Side-chain swaps in a minibinder against a BrnT family toxin

A loop phenylalanine, next to a proline, lay at the heart of the site on this BrnT family toxin from Pseudomonadota. A 94-residue minibinder faced it with its second and third helices. All structures were modeled, and the effects on binding are estimates that have not been tested by experiment.

Target sequence: MTSPLLTWDEDKNLSNQRKHGLSFEIAARVFIDPFHLSVQDRIEDGEQRWQTVGQIDGLAVVLVAHTFTEEGPLDEPVEVIRIISARPATRKERKRYEEG

Starting binder sequence: SPEEAKQRAVAQLLRDLSPLEKRAEELLALSDSPEISRDLAHVIKRIRDRKAILRAGGVSFQVVSRYQTIVKNVADFLEAKHAEILRQKAAANQ

This is the structural model for those sequences.
Amino acid sequence: MTSPLLTWDEDKNLSNQRKHGLSFEIAARVFIDPFHLSVQDRIEDGEQRWQTVGQIDGLAVVLVAHTFTEEGPLDEPVEVIRIISARPATRKERKRYEEG
Amino acid sequence: SPEEAKQRAVAQLLRDLSPLEKRAEELLALSDSPEISRDLAHVIKRIRDRKAILRAGGVSFQVVSRYQTIVKNVADFLEAKHAEILRQKAAANQ
Repeated sequence: MTSPLLTWDEDKNLSNQRKHGLSFEIAARVFIDPFHLSVQDRIEDGEQRWQTVGQIDGLAVVLVAHTFTEEGPLDEPVEVIRIISARPATRKERKRYEEG
Repeated sequence: SPEEAKQRAVAQLLRDLSPLEKRAEELLALSDSPEISRDLAHVIKRIRDRKAILRAGGVSFQVVSRYQTIVKNVADFLEAKHAEILRQKAAANQ
């Protein structure tokens, strides 16, 4: 079992905390939610752009915007997720998460 | 036919989800942690909801594919929770 490497720009992490009160350290827990829902938004500059909705600590549902890339040799690829932003999910996003 | 393949996949998902539900219930009974217990209760509810959706029928191949991913993720999650419960019990014995 391998987990993806999580990374981010620390200046964006601080900005996100000011805007939404949510650090990327906490937002990263969305990927531990086995029911998280990930939707590919677009491919930009060879990077897959994703939105992932999930529940943190069993209470809060959040949306995390991130990339997804695979790096390294084909027989031992490493998945890399770079968090771009994170915020509370809207009512529509929570409903999609709960139904999907 | 594609529809028969989908119905076979739905049947398999139900066969996979039922043991995961039981496993989560067993771990819930084992846990002394309010946080772990809350996570396990949430997982149980979400498994039951998906079983109900599958039993109601009419699901798309996209839903089948997503639920196959959920089965794998839940299995990994539950074994991680079991390991966490065991670590907490070992720490309490020191």

At the start, binder residues V43, R46, R50, I70 and V74 surrounded target F35, while binder N73, V74 and F77 covered target P34. Binder H42 and R46 hydrogen-bonded to target Q55 and Y97, respectively, and binder R50 and R66 to the target's backbone. Each candidate was made from the best design so far, and every swap refers to the binder.

1. The first candidate carried Y67F and F77I, both in helix 3. Predicted outcome: loss of affinity. Binder Y67 had grazed target E99 and G100, and F77 had rested on target P34. The variant could not be placed reliably on the target. Losing the tyrosine hydroxyl or the ring against the proline might have been responsible, but the two effects could not be separated. The starting design was kept.

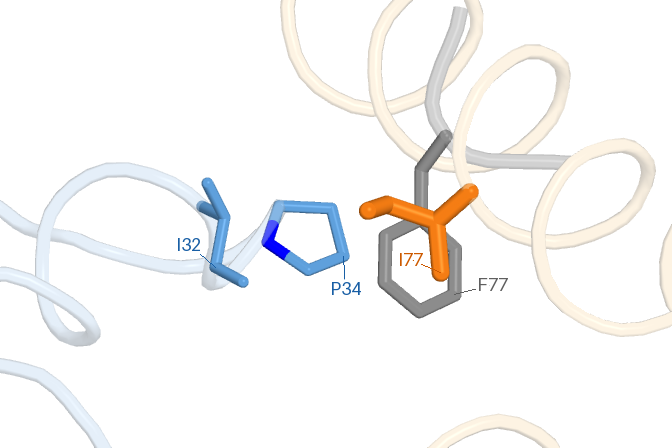
F77I near target I32 and P34, with the old side chain in gray, the new one in orange and target residues in blue. Each close-up shows one of several predicted models, with close polar atoms joined by dashes; the text goes by what most predictions agree on, which may be fewer bonds.

2. Combining R38Y in helix 2 with D76T in helix 3 left the predicted interaction about as strong as before. Unlike the arginine, Y38 lay against target D57 and G58 and hydrogen-bonded to the D57 backbone. Meanwhile, position 76 lost contact with target M1, and binder R66 lost its bond to the target G100 backbone. These changes may have canceled, or each may have mattered little. Neither swap was retained.

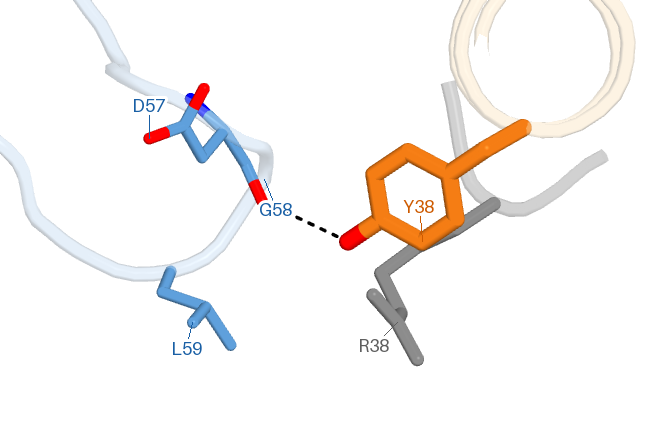
R38Y beside target D57, G58 and L59.

3. The variant with R66N and F77Y in helix 3 was set against the best design so far, and its computed binding was superior. N66 gave up the arginine's hydrogen bonds to the backbone of target F35 and H36, but still touched target L37 and bonded to the G100 backbone. Y77 kept a ring on target P34. Elsewhere, binder R50 and Y67 gained bonds to the backbone of target E98 and E99, respectively, and binder I53 met E99. The shorter asparagine may have let the target's C-terminal end settle closer, although neither swap could be credited alone. Both were carried forward.

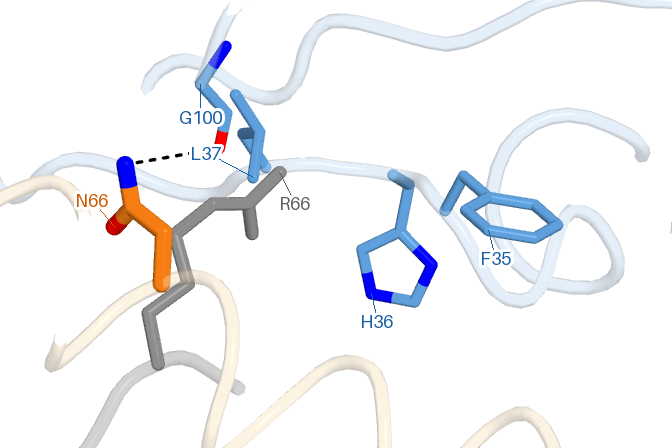
R66N among target F35, H36, L37 and G100.

4. With Y67L and V74E in helix 3, predicted binding became much worse. Binder Y67 had lain against target E99 and G100, and V74 against target P34 and F35. No dependable bound arrangement emerged for the variant. Leucine could not supply the tyrosine's hydrogen bond, and glutamate would have brought a charge to a nonpolar patch, so either might have done the damage.

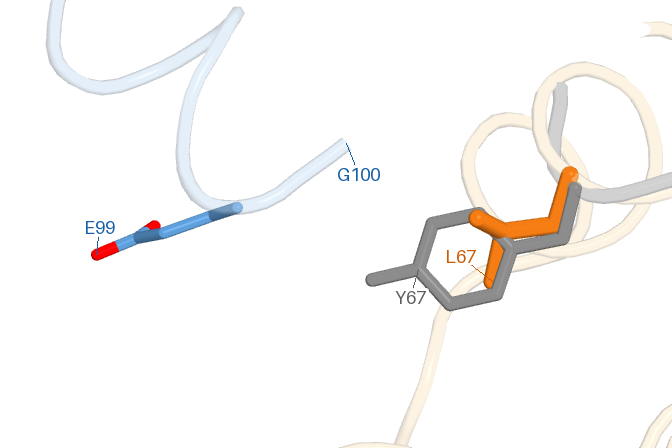
Y67L laid onto the earlier design's pose, near target E99 and G100.

5. Next came H42N in helix 2. Predicted outcome: essentially no change in affinity. In the best design so far, H42 no longer held a steady contact with the target, and N42 only brushed target Q55 and G58. One weakly engaged polar side chain had apparently replaced another, and the swap was not adopted.

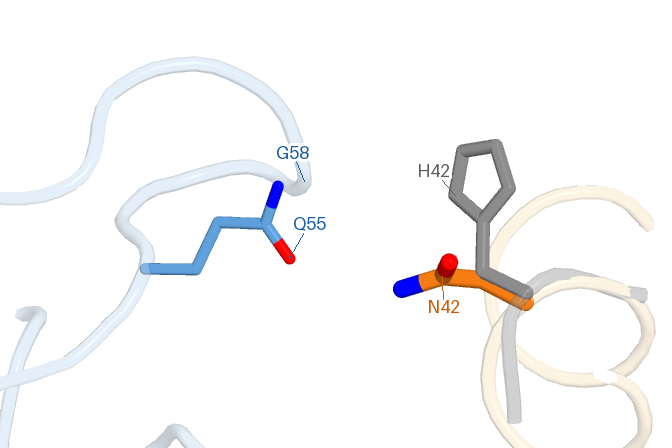
H42N beside target Q55 and G58.

6. Pairing H42N with R46H, one turn along helix 2, strengthened the modeled interaction. R46 had formed a salt bridge with target D33, leaned on F35 and hydrogen-bonded to Y97. H46 instead packed against both target rings, F35 and Y97, and bonded to target Q55, as N42 now did too. Since H42N alone had been neutral, the gain appeared to require R46H, possibly in cooperation with N42. A compact polar ring seemed to suit this mix of aromatic and amide neighbors. Both swaps were kept.

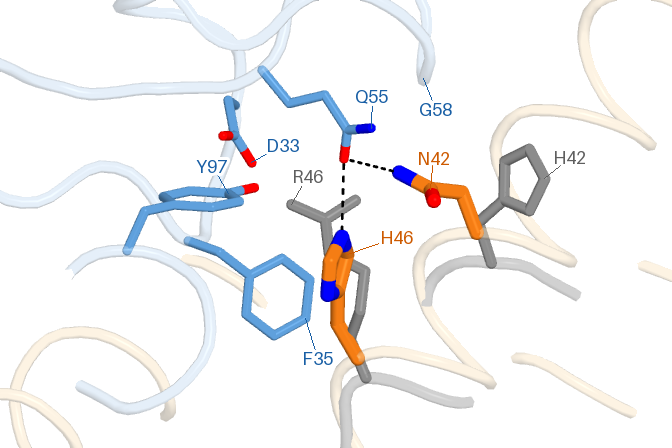
R46H and H42N with target D33, F35, Q55, G58 and Y97.

7. Compared with the best design so far, the Y67D variant was far inferior in predicted binding. The helix 3 tyrosine had covered target E99 and G100 and bonded to the E99 backbone, whereas aspartate made no lasting contact. Binder R50 also left target F35 and the Y97 backbone for the E99 backbone. Aspartate was probably too short, and its charge poorly matched to the acidic end of the target.

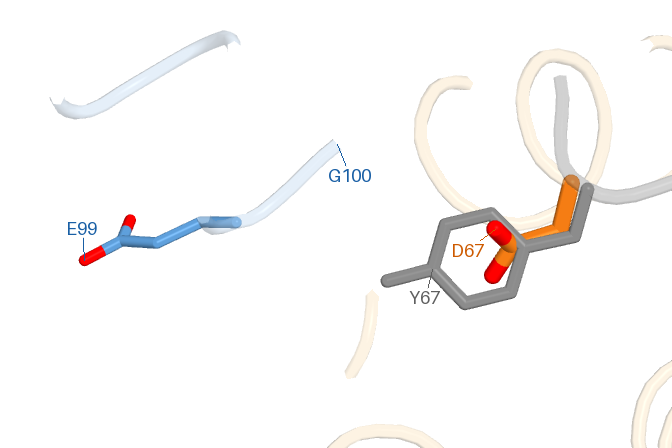
Y67D near target E99 and G100.

8. As for R38A in helix 2, computed binding stayed about where it was. Neither arginine nor alanine engaged the target steadily, which suggested that the long, charged side chain was contributing little in this design. R38 remained in place.

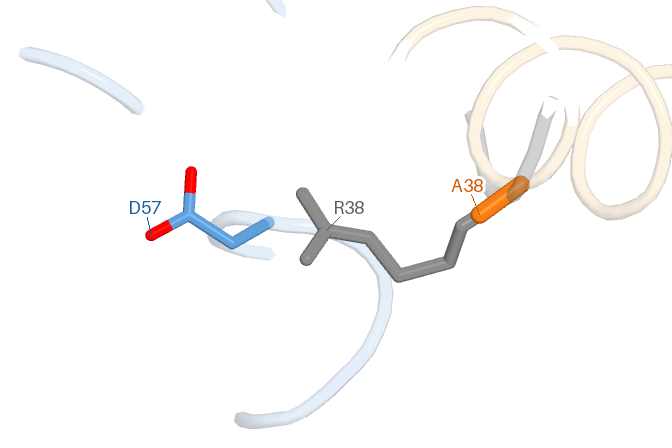
R38A near target D57.

9. This candidate joined V43W in helix 2 to V74M in helix 3. Predicted outcome: reduced affinity. V43 had touched target F35, and the tryptophan spread across D33, P34 and F35. M74 kept the valine's target partners, P34 and F35. Binder R50 gained contact with target E98, but binder I47 lost its packing against F35. The added bulk may have disturbed the close fit around the phenylalanine, though neither swap was tested alone.

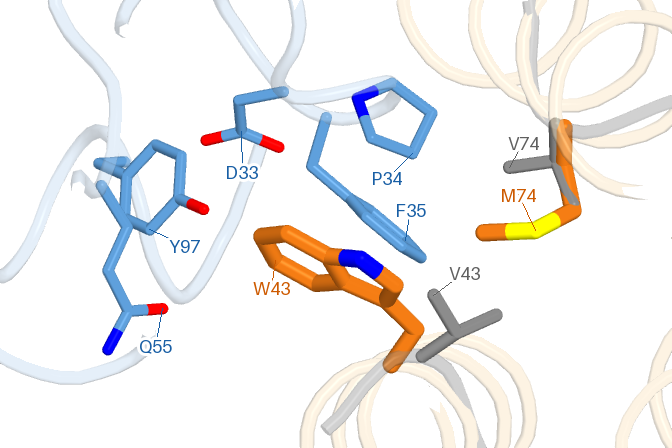
V43W and V74M with target D33, P34, F35, Q55 and Y97.

10. Together, R50I in helix 2 and V74Y in helix 3 greatly weakened the predicted interaction. R50 had flanked target F35 and bonded to the Y97 backbone, while V74 had fitted against target P34 and F35. The variant's position on the target was uncertain. An isoleucine side chain could not have made the arginine's bond, and tyrosine may have been too large for the valine's space.

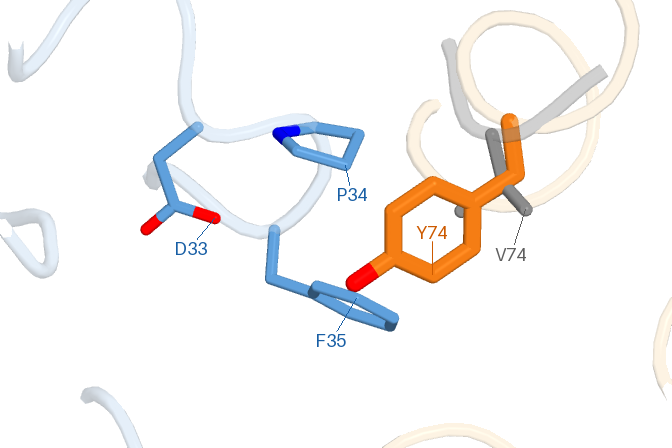
V74Y laid onto the earlier design's pose, beside target D33, P34 and F35.

11. When the I70T variant was weighed against the best design so far, its modeled binding was inferior. Both side chains reached target F35 from helix 3, so the contacts alone did not explain the loss. Plausibly, the smaller threonine covered the ring less fully and put a hydroxyl where hydrocarbon was preferred.

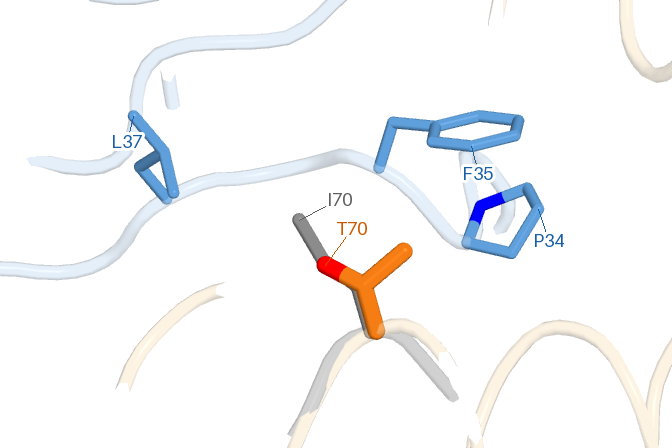
I70T near target P34, F35 and L37.

12. In the case of R38Q, expected binding hardly moved. Glutamine, like arginine, found no stable target partner from this helix 2 position. The result agreed with the alanine swap in suggesting that the positive charge was dispensable, and the best design so far was unchanged.

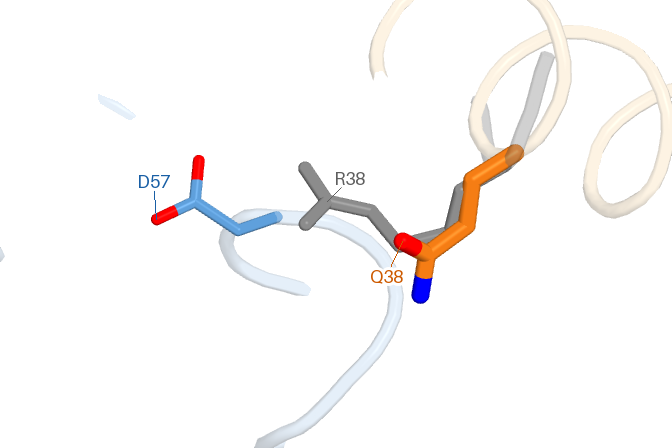
R38Q near target D57.

13. N42E in helix 2 was combined with N73G in helix 3. Predicted outcome: a large loss of affinity. E42 rested against target G58 without the asparagine's hydrogen bond to target Q55, and G73 scarcely reached target P34, where N73 had packed. Glutamate may also have been repelled by nearby target D57, and glycine tends to loosen helices. The share due to each swap was unknown.

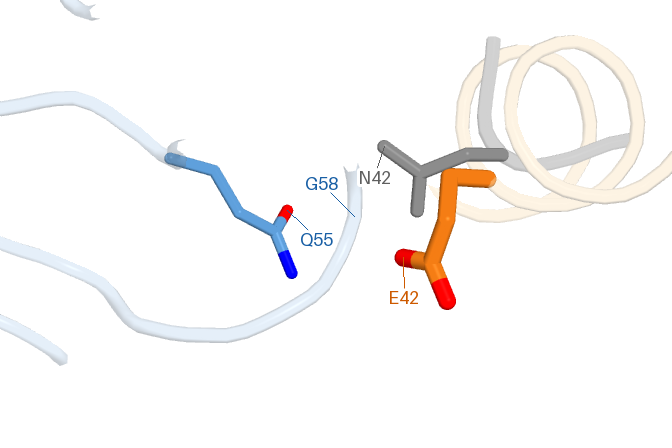
N42E beside target Q55 and G58.

14. The single swap N66F in helix 3 sharply weakened the computed interaction. N66 had nestled against target L37 and G100 and bonded to the G100 backbone. No trustworthy complex was obtained with phenylalanine. Its rigid ring could not provide that hydrogen bond, which both arginine and asparagine had made, and may have crowded the target's C-terminus.

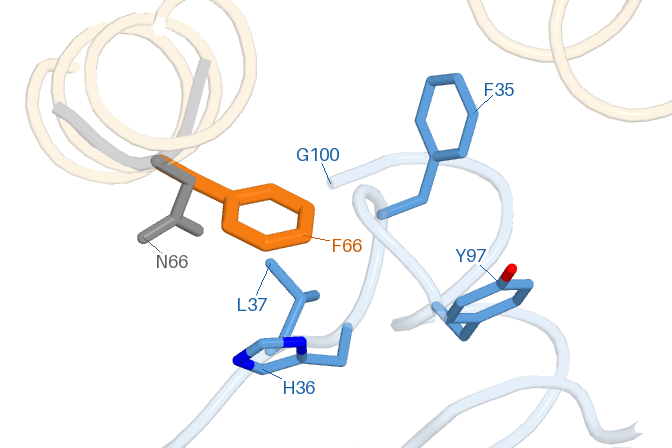
N66F laid onto the earlier design's pose, among target F35, H36, L37, Y97 and G100.

15. A variant bearing I47N in helix 2 and N66M in helix 3 fell far below the best design so far in predicted binding. It could not be positioned with confidence, so only the old contacts offered clues. I47N put a polar amide where hydrocarbon had met target F35, while N66M removed the amide that had bonded to the target G100 backbone. Either mismatch could have been costly.

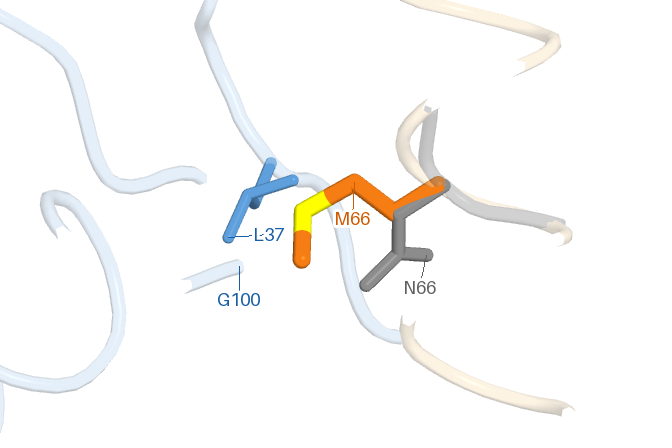
N66M laid onto the earlier design's pose, near target L37 and G100.

16. When N73Y and Y77W were placed on adjacent turns of helix 3, modeled binding became much worse. Both positions still touched target P34, and Y73 also reached target H36, so the contacts gave no clear reason. The larger rings may have fitted awkwardly around the proline while remaining in contact with it.

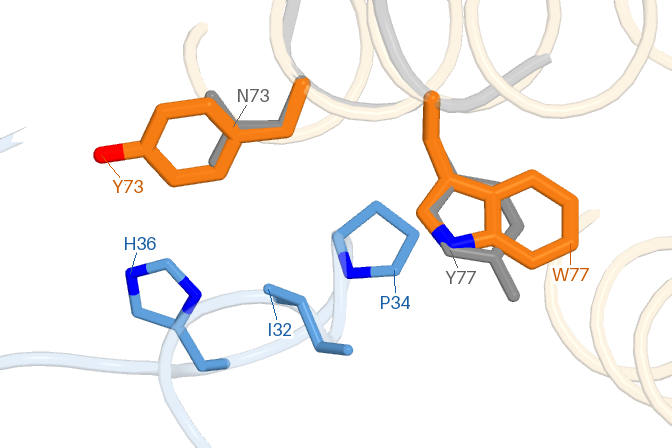
N73Y and Y77W with target I32, P34 and H36.

17. Another helix 3 candidate paired Y67R with N73Y. Predicted outcome: a steep fall in affinity. Y67 had held target E99 and G100, and N73 had lain on target P34, but the variant gave no reliable pose for comparison. Although arginine might seem suited to the target's acidic end, it may have been a poor substitute for the tyrosine ring. N73Y had also appeared in the preceding candidate, however, and could equally have been responsible.

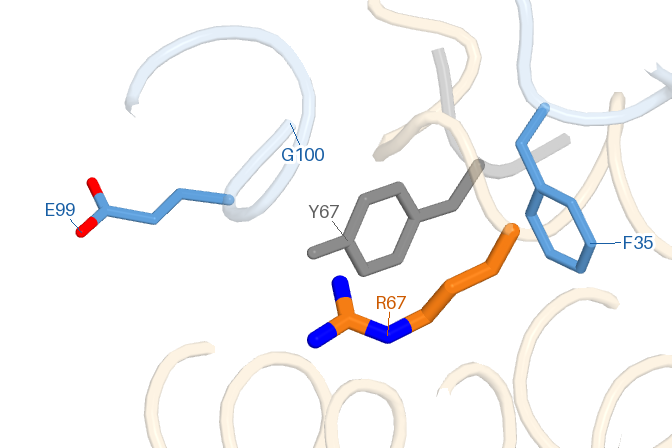
Y67R laid onto the earlier design's pose, near target F35, E99 and G100.

18. On its own, R38Y in helix 2 left the predicted strength of the interaction much the same. Tyrosine lay against target G58 and hydrogen-bonded to its backbone, where arginine had made no persistent contact. Such a bond at the rim of an interface may merely replace one to water. The swap was not kept.

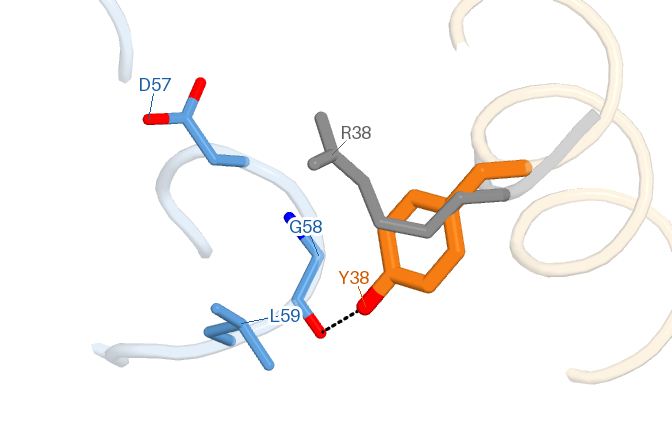
R38Y with target D57, G58 and L59.

19. The D39L variant was set against the best design so far, and its computed binding was stronger. The helix 2 aspartate had lacked a steady target partner, whereas leucine packed against target D57, and neighboring binder R38 now met target L59. Removing a negative charge near D57 may have eased repulsion while adding useful nonpolar surface. The swap was retained.

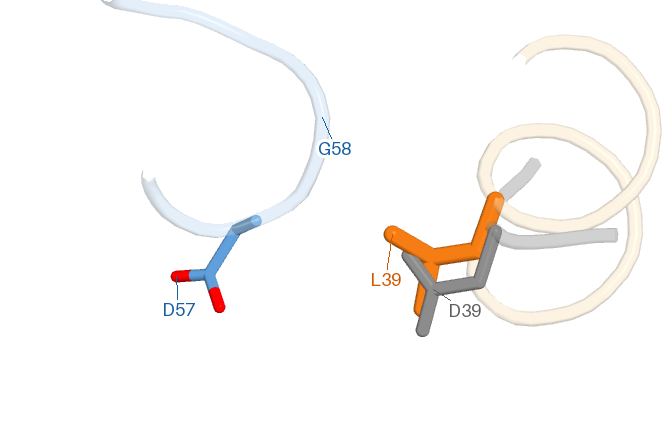
D39L beside target D57 and G58.

The best design overall was candidate 19, which carried D39L, H42N, R46H, R66N and F77Y. It was predicted to bind far better than the starting design, and its interface was modeled with confidence.

Final binder sequence: SPEEAKQRAVAQLLRDLSPLEKRAEELLALSDSPEISRLLANVIKHIRDRKAILRAGGVSFQVVSNYQTIVKNVADYLEAKHAEILRQKAAANQ

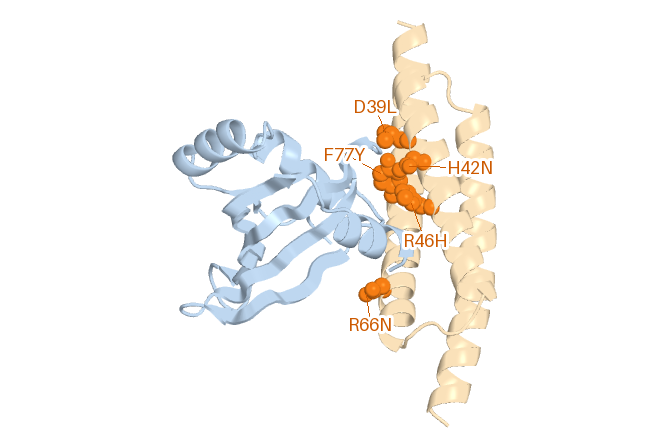
The final complex, with the target in pale blue, the binder in pale orange and side chains that differ from the start as orange spheres.

For this target, the predictions favored a snug, largely nonpolar seat for its P34 and F35. Binder V43, I47, I70 and V74 supplied it, and candidates with larger or more polar residues at those positions all fared worse, although only I70T was examined alone. Binder N73 and an aromatic ring at 77 completed the cover over the proline, with Y77 also reaching target I32.

Around that core, the predictions favored well-placed hydrogen-bonding groups: binder N42 and H46 together facing target Q55, R50 spanning target F35 and the Y97 backbone, and a small amide at 66 with tyrosine at 67 holding the target's C-terminal backbone. Near target D57, leucine was preferred to aspartate at binder position 39, while position 38 tolerated varied side chains. The changes to avoid were added bulk or polarity in the core, purely hydrophobic residues at 66 and loss of the tyrosine at 67, along with the pairing of an acid at 42 and glycine at 73.